Side-chain replacements in a minibinder against a cyanobacterial carbonic anhydrase

The site on this carbonic anhydrase from Cyanophyceae posed a problem of mixed chemistry. Its strands and loops presented nonpolar side chains among charged and polar groups, so a binder had to cover the former while finding partners for the latter or leaving them in water. All structures and changes in binding described here were computed, and none was checked by experiment.

Target sequence: MSSTLYRRQLLKLLGMSVLGTSFSSCVTSPARAKTVNWGYIGKVGPEHWGELSPDFALCQIGRKQTPIDLQIADVKDVHSSSQDLLVTNYQPTALHLINNGKTVQVNYQPGSYLKYAHQKFELLQFHFHHFSEHRVDGKLYDMELHLVHRSKSGDLAVMGIFLQAGAFNPTLQIIWDATPQNQGTDKRIEDINIDASQFLPAQHRFFTYSGSLTTPPCSENVLWCVMATPIEASPAQIAKFSQMFPQNARPVQPLNDRLVIEAI

Starting binder: MEDLYKLLKNADPDSVVDLLMVIVSAAADDGKPEEVEEAAEELKEEWREELRSMKGATEEDEERYERIFEKFDERLEEYKEEWDE

Here is the predicted structure of the unmutated complex.
């Protein structure tokens, strides 16, 4: 019962329709839909999320929260001797994006996936944060990209990719050029393709741990794969996003007794 | 192996199971469920032998480790059900 409710809330927060469910029927009147106002500043900021709704309690009391400060001295190394632990297969998709007031999100058509430990997770969407949400030995990157995936059983896996100031990023520019300045509706541009594989760093080394969504309801049991090597975007590209979202990054959360694995 | 035992004793059980799944999947050719299960049984037996060889292991320690192995078995069943070539 609680796991079914958890999955419905999770799908809703990922911006996905729940096929043929009464839950979709309950959200049929957009003008009358009650949503909890949360954000990144002031009384609705991250420190208060757990107080804004009973559904957000994990944001305050959860013990397996994301992001974290990845401490290199404390991670456990695992060397794959027979196959890669993390393998991606991303295909191009027509550009479907939204400025949802919290981020810029690109929705992905079915068929793209990652495999983690031979388990398949379908790519659903990717979105951006400024600054990075994760840190590495205290280091904060300029931005963080999240690629959100779901398994057949409904479990989530998120790949995190750091962005730092450097070379111009052509794939990012395609998205920025199409992005409305203000919150709006889903925008579909069928004659423009985007290819998430272009965001993958050259180096395959990554950190992995069990965490959460980084936004309310902060639901746990999310597999995180954070790529160790950043990709680059120009200072102007980073500034473009920061003008829309000066701060949409959750502060780091306690690791508690979790393990972080580093793999190649 | 002593460091891994200390992690098993003190670390979050779900994180320990995550590590076990990574270890056994890396040992299996292409992640075949039969090879993952074989690796898992070998790994569990190695840890049981380590526990039996340790002075001062309590009944509570043994119960915790068997609970972790039960969680590991549950994850192995999920792995088999979702395995896709």
């Amino acid at each position: 019962m609680s796991s079914t409710l958890y999955r419905r809330q999770l799908l809703k927060l990922l911006g996905m329709s729940v096929l043929g469910t009464s839950f979709s029927s309950c959200v049929t009147s957009p003008a009358r839909a009650k949503t909890v106002n949360w954000g990144y500043i002031g009384k609705v900021g991250p420190e208060h999320w757990g107080e804004l709704s009973p559904d957000f309690a994990l944001c305050q009391i959860g013990r397996k929260q994301t992001p974290i400060d990845l401490q290199i001295a404390d991670v456990k190394d695992v060397h794959s001797s027979s196959q890669d632990l993390l393998v991606t297969n991303y295909q191009p998709t027509a550009l479907h994006l939204i400025n949802n007031g919290k981020t810029v999100q690109v929705n992905y058509q079915p068929g793209s996936y990652l495999k983690y430990a031979h388990q398949k997770f379908e790519l659903l969407q990717f979105h951006f944060h400024h600054f990075s949400e994760h840190r590495v030995d205290g280091k904060l990157y300029d931005m963080e990209l999240h690629l959100v995936h779901r398994s057949k059983s409904g479990d989530l896996a998120v790949m995190g990719i750091f962005l730092q100031a450097g070379a111009f990023n052509p794939t990012l520019q395609i998205i920025w050029d199409a992005t409305p300045q203000n919150q709006g509706t889903d925008k579909r541009i069928e004659d423009i393709n985007i290819d998430a594989s272009q965001f993958l760093p050259a180096q395959h080394r990554f950190f992995t741990y069990s965490g959460s969504l980084t936004t309310p309801p902060c639901s746990e049991n999310v597999l995180w794969c954070v790529m160790a090597t950043p990709i680059e975007a120009s200072p102007a590209q980073i500034a473009k996003f920061s003008q829309m979202f000066p701060q949409n990054a959750r502060p780091v959360q306690p690791l508690n007794d979790r393990l972080v694995i580093e793999a190649i | 192996m002593e460091d891994l035992y200390k992690l098993l004793k003190n670390a979050d059980p779900d994180s320990v199971v995550d590590l076990l799944m990574v270890i056994v999947s890396a040992a299996a050719d292409d992640g075949k469920p039969e090879e993952v299960e074989e690796a898992a049984e070998e790994l569990k037996e190695e840890w049981r032998e380590e526990l039996r060889s340790m002075k001062g292991a309590t009944e509570e320690d043994e119960e915790r480790y068997e609970r972790i192995f039960e969680k590991f078995d549950e994850r192995l069943e999920e792995y088999k059900e979702e395995w896709d070539e």

The binder was a helical protein of 85 residues. Its second helix lay along target L259, I261, V78, L85 and A117, and its fourth helix approached target H118, Q119 and S153. Binder D12 and D14 formed salt bridges with target K64. Each candidate was compared with the parent sequence, meaning the best design up to that point. All replacements refer to the binder.

The first candidate was A11S + S15D + V22F + S25L. Loop residue A11 had rested on target L259. In the second helix, S15 had lain against target R258 and L259 and hydrogen-bonded to the L259 backbone, V22 had met target V78 and L85, and S25 had touched target A117. The combination was predicted to be very harmful, and no reliable bound arrangement emerged. Enlarging several side chains on one helix face may have prevented close approach, but no single replacement could be blamed.

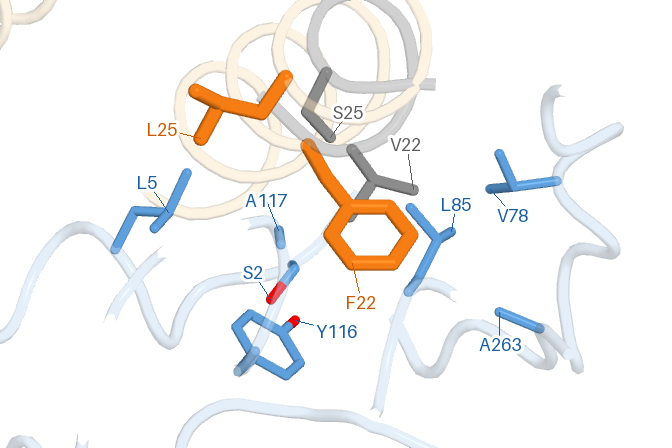
V22F and S25L near target V78, L85, Y116 and A117, with old side chains in gray, new ones in orange and target residues in blue. Each close-up shows one of several predicted models, with close polar atoms joined by dashes; a bond that most other predictions lack is treated as absent in the text.

The second candidate, A11S + L19Y + K71M, altered the alanine on target L259, a second-helix leucine on target I261, and a fourth-helix lysine with no lasting target contact. It was predicted to be helpful and became the parent sequence. S11 stayed on L259, and M71 remained off the interface. Y19 kept I261 and also reached target K76 and V78, while binder V22 exchanged target L85 for I261 and binder A26 took up L85. The tyrosine was the likeliest contributor, since its ring can span branched nonpolar side chains and a lysine's hydrocarbon stem, although it was not tested alone.

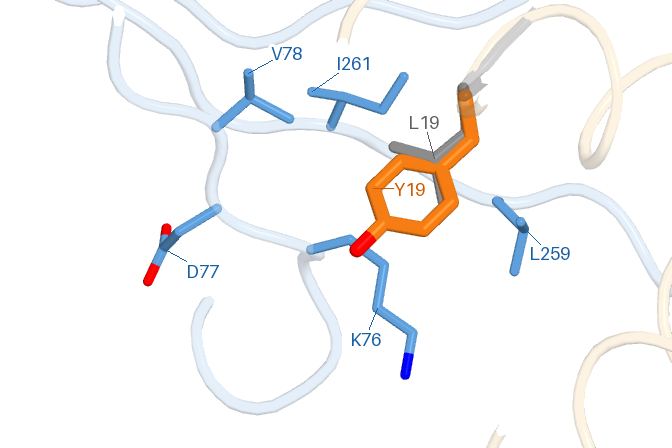
L19Y among target K76, V78 and I261, with the old binder laid onto the new pose.

Next came D18S + E78Y + E82K. Binder D18, in the second helix, had grazed target S210 and I261. In the fourth helix, E78 had no steady partner, while E82 had hydrogen-bonded to target S153 near the like charge of target D155. The prediction was that this set would be very harmful. Y78 hydrogen-bonded to S153 and D155, but K82 only brushed target Q119 and S153 and formed no salt bridge. Binder Y19 lost target V78, and binder S25 lost its packing on target A117. The new polar bonds apparently did not make up for a looser second helix.

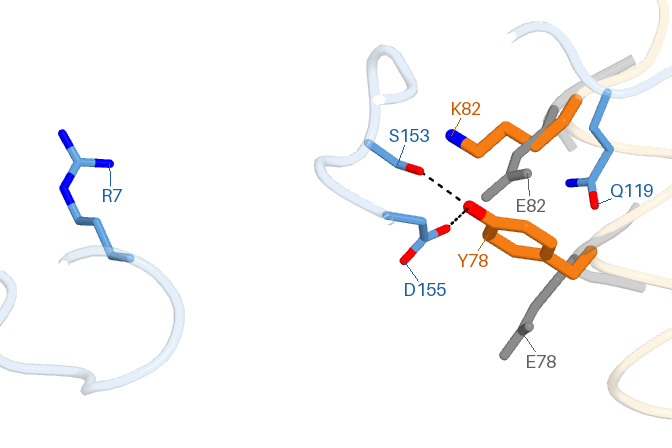
E82K and E78Y beside target Q119, S153 and D155.

In L7I + V16A + G31D + D84M, the first-helix L7 had packed against target L259, which V16 only skimmed. Loop residues G31 and D84 had made glancing contacts, the former with target Q83 and H118 and the latter with target K152. This candidate was predicted to be strongly harmful. The binder shifted on the target, and although I7 retained L259, the other new residues had no steady contact. Binder S11 left L259 and binder Y79 left target Q119. Altered packing around L259, or the loss of a flexible glycine, could have caused the shift.

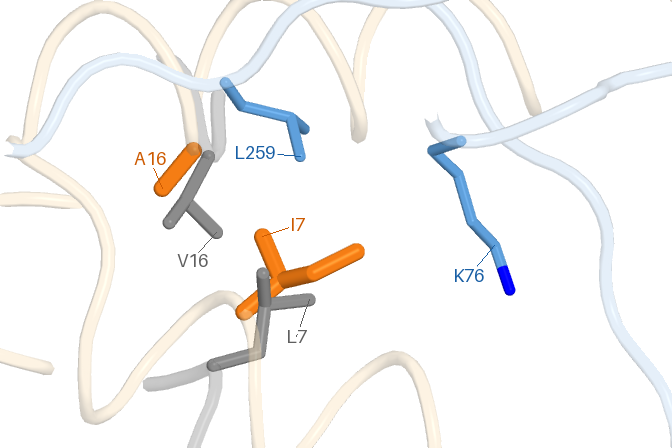
L7I and V16A with target K76 and L259.

The candidate D14P + A26P + A28Y + D84S changed both ends of the second helix, where D14 had formed a salt bridge with target K64 and A26 had sat against target S80 and L85. A28 had lightly touched target Q83 and H118, and D84 target K152. A large harmful effect was predicted. P14 could not preserve the salt bridge, P26 lay against target S81 instead, and S84 had no steady partner. Y28 settled on target A117 and H118, but binder S25 lost its contacts with those same residues. The tyrosine may have displaced S25, and proline, which lacks a backbone NH, may have distorted the helix near position 26.

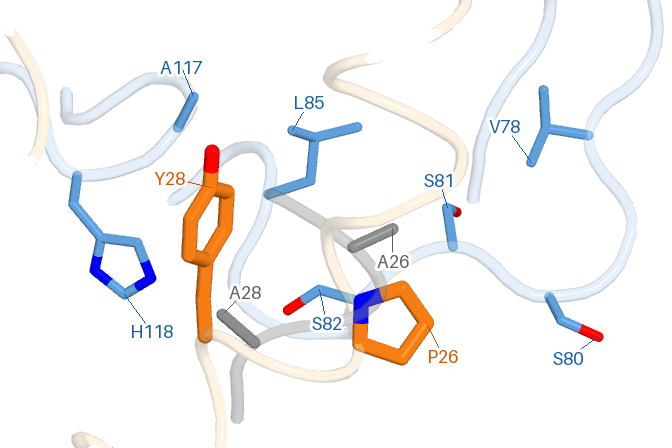
A26P and A28Y near target S80, S81, L85, A117 and H118.

S15D + Y19L + S25L + E85R followed. Binder S15 had engaged target R258 and L259, Y19 had covered target K76, V78 and I261, and S25 had touched target A117 and made a backbone hydrogen bond with target H118. The terminal E85 had no stable contact. Together these replacements were predicted to be highly harmful, and the complex could not be modelled with confidence. Giving up the tyrosine plausibly contributed. S15D and S25L had also appeared together in the first candidate, which cast suspicion on the pair without separating them.

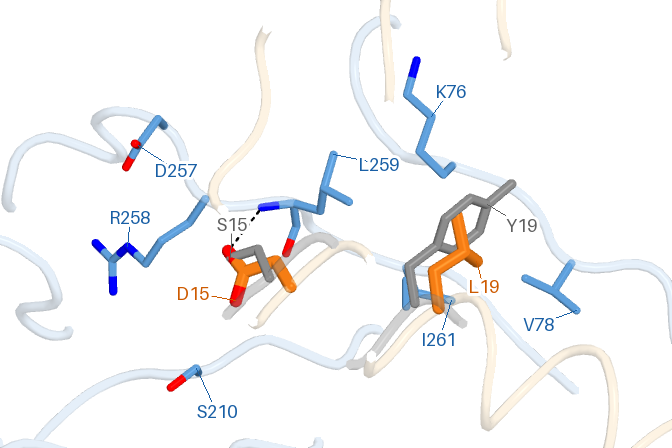
Y19L and S15D with target K76, V78, R258, L259 and I261.

In I23L + D29E + R67K, each replacement kept the character of its side chain. Binder I23, in the second helix, had grazed target V78, loop residue D29 had hydrogen-bonded to target S82, and R67 had no steady partner. The set was predicted to be harmless, with no clear gain, and the parent sequence was kept. L23 packed against V78, E29 only brushed target S82 and Q83, and K67 stayed clear. Either the added packing offset the lost hydrogen bond, or neither mattered much.

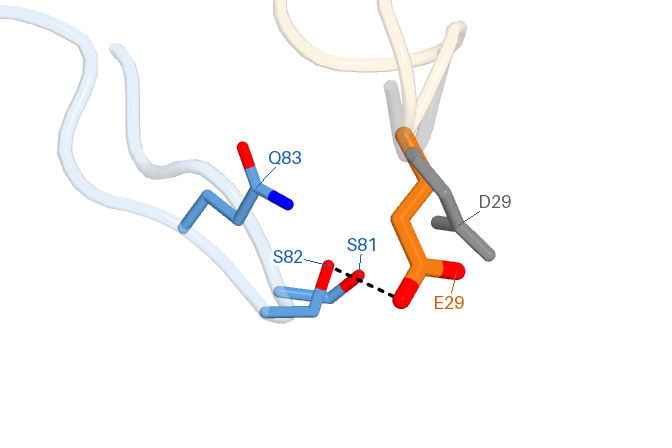
D29E beside target S81, S82 and Q83.

The next candidate was V16I + E34D + L43I + E82R. Binder V16 had skimmed target L259, the third-helix E34 and L43 had no lasting target contact, and E82 had hydrogen-bonded to target S153 beside the acidic target D155. It was predicted to be helpful, and these replacements were carried forward as the new parent sequence. R82 kept the hydrogen bond and formed a salt bridge with D155, while binder D30 gained a backbone hydrogen bond with target Q83. Contacts at the other replaced positions were unchanged, so turning repulsion into attraction was the most plausible explanation. Arginine's long, forked side chain may have served both partners in a way that lysine, alongside Y78, had not.

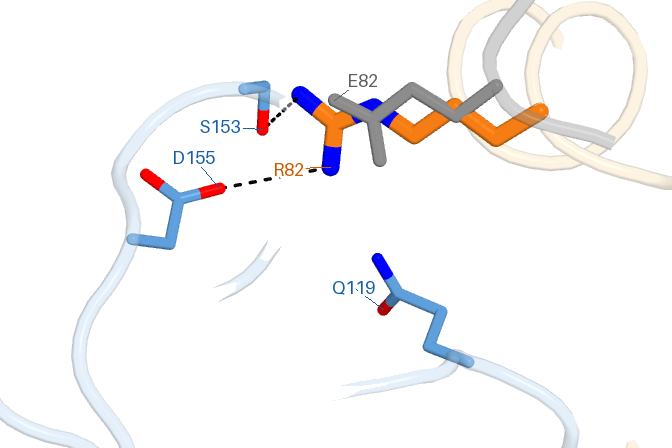
E82R with target Q119, S153 and D155.

V36A + E37Q + A57V involved two third-helix residues and a loop residue, none in steady contact with the target. The outcome was predicted to be harmless but no better, so the parent sequence stood. The new side chains also stayed off the interface. Binder A28 and D30 gained hydrogen bonds with target H118, and D30 a salt bridge with target K115, but these additions at the rim brought no evident benefit.

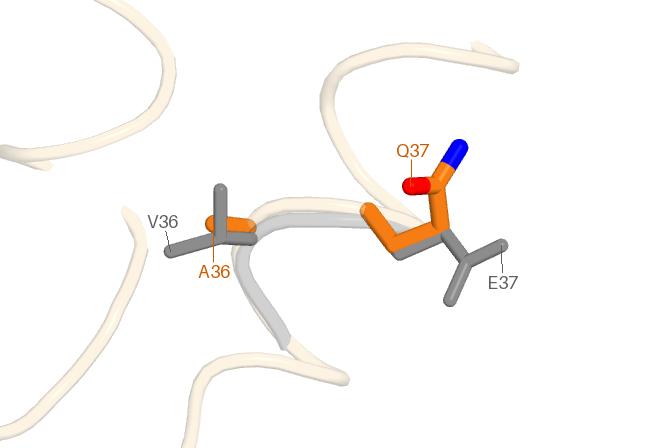
V36A and E37Q, with no target residue close enough to be drawn.

In Y19P + V22F + G31L, the tyrosine had covered target K76, V78 and I261, the valine had shared V78 and I261, and the glycine had made a backbone hydrogen bond with target H118. The replacements were predicted to be severely harmful, leaving no dependable model of the complex. A mid-helix proline would both remove the aromatic contact and disrupt the helix, though the other replacements may also have contributed.

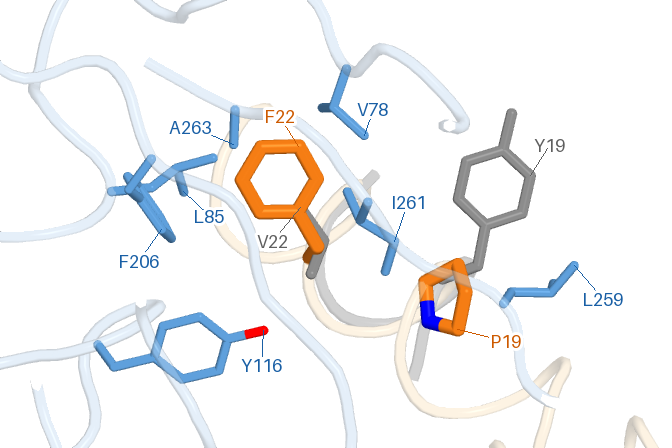
V22F and Y19P near target V78, L85, Y116 and I261, with the variant laid onto the earlier design's pose.

V22I + S53R + A57V enlarged the valine on target V78 and I261, along with a third-helix serine and a loop alanine that had no steady target contact. This was predicted to be harmful. I22 kept both partners and added target Y116, binder W83 met target H118, and R53 and V57 stayed off the interface. The contacts did not explain the decline. Since A57V had been tolerated earlier, crowding at position 22 or an indirect effect of S53R seemed more likely.

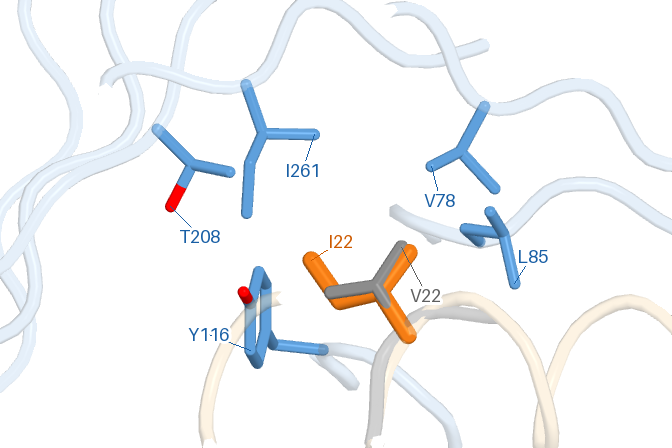
V22I among target V78, L85, Y116 and I261.

For N10M + S15G + E85P, binder N10 had grazed target D257 from the first helix, S15 had engaged target R258 and the L259 side chain and backbone, and E85 had rested on target K152. The computed effect was very harmful. M10 still grazed D257, but G15 lost the hydrogen bond and only skimmed L259, and P85 left K152. Binder V22 moved from target I261 to L85. Glycine offers no side chain and favors helices poorly, so it probably weakened this anchor.

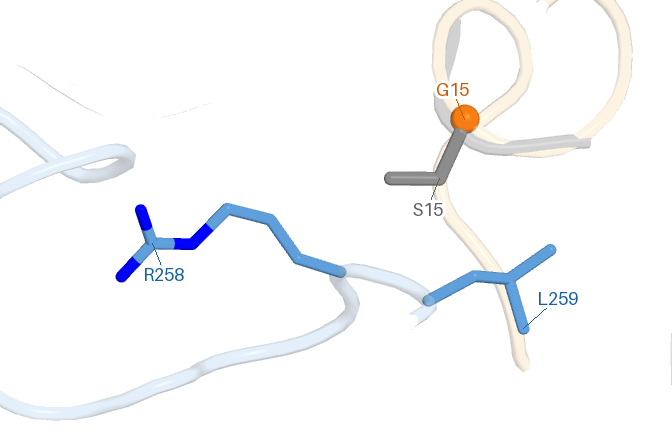
S15G beside target R258 and L259.

The candidate L7V + Y19D + D29N + R82I changed widely separated contacts. Binder L7 had lain on target L259, Y19 on target K76, V78 and I261, and D29 lightly on target S82, while R82 had bonded to target S153 and D155. It was predicted to be very harmful, and no trustworthy pose was obtained. Aspartate would put a charge against a largely nonpolar patch, and isoleucine could make neither of the arginine's polar bonds, so several causes were plausible.

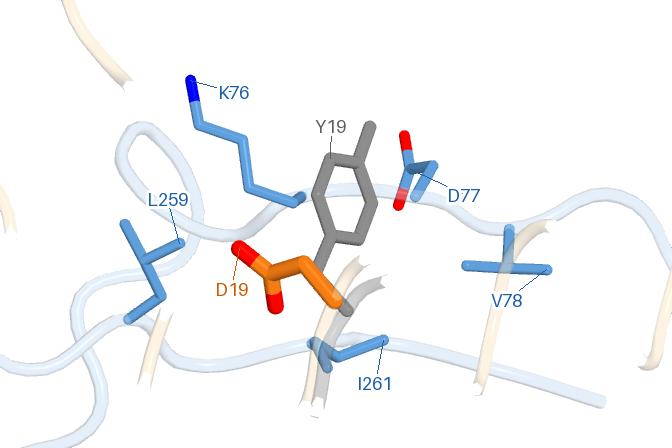
Y19D near target K76, V78 and I261, with the variant laid onto the earlier design's pose.

In S15D + V22F + S25I + R82E, binder S15 had contacted target R258 and L259, V22 target V78 and I261, S25 target A117 and H118, and R82 target S153 and D155. The set was predicted to be harmful. D15 preserved the serine's contacts, and F22 additionally reached target L85, Y116, A117, F206 and A263, so neither replacement ruled out a modelled complex. I25 kept A117 but traded its backbone hydrogen bond from H118 to target Q83. E82 had no steady partner, and binder Y79 lost H118. The wider nonpolar contact apparently did not compensate for the loosened fourth helix.

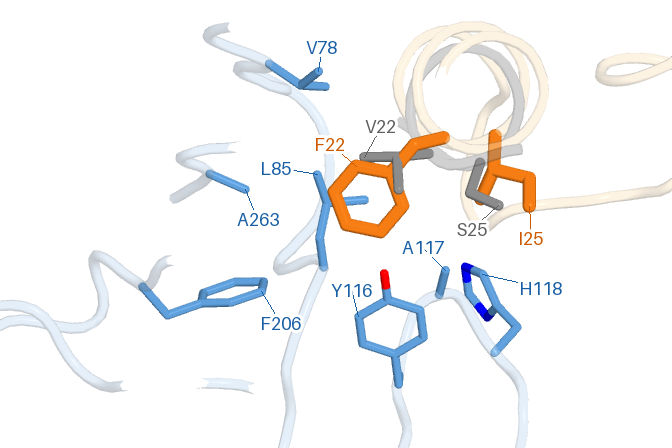
V22F and S25I with target V78, L85, Y116, A117, H118 and F206.

The best design overall was the eighth candidate, which carried A11S + V16I + L19Y + E34D + L43I + K71M + E82R relative to the start. It was predicted to bind far better than the starting binder, and its interface was modelled with confidence.

Final binder: MEDLYKLLKNSDPDSIVDYLMVIVSAAADDGKPDEVEEAAEEIKEEWREELRSMKGATEEDEERYERIFEMFDERLEEYKERWDE

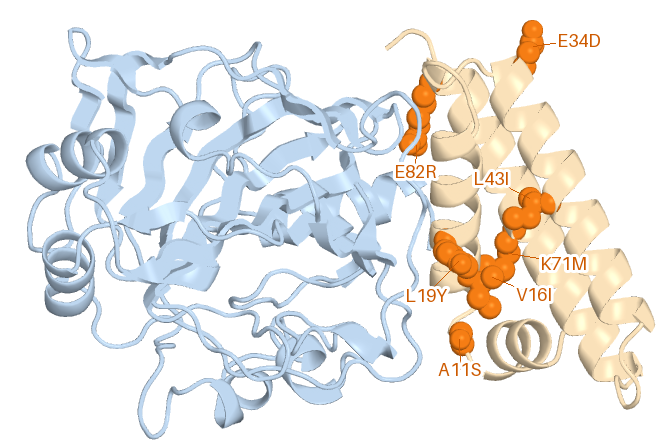
The final complex, with the target in pale blue, the binder in pale orange and side chains that differ from the start as orange spheres.

The predictions favored a binder whose second helix covered the target's nonpolar strip, with tyrosine at position 19 over target K76, V78 and I261, a compact valine at 22, and small residues at 25 and 26 against target A117 and L85. Around target L259 they favored leucine at 7, a small residue at 11 and a hydrogen-bonding serine at 15. Charge was best matched at the ends, with aspartates at 12 and 14 facing target K64 and arginine at 82 joining target S153 and D155. Binder G31 and Y79 supported the contact with target H118. Although replacements were always tested in groups, the predictions argued against proline or glycine in the second helix, extra bulk at 22 and 25, and an acid at 19 or 82. Additional contacts did not by themselves improve predicted binding, particularly when established ones were lost.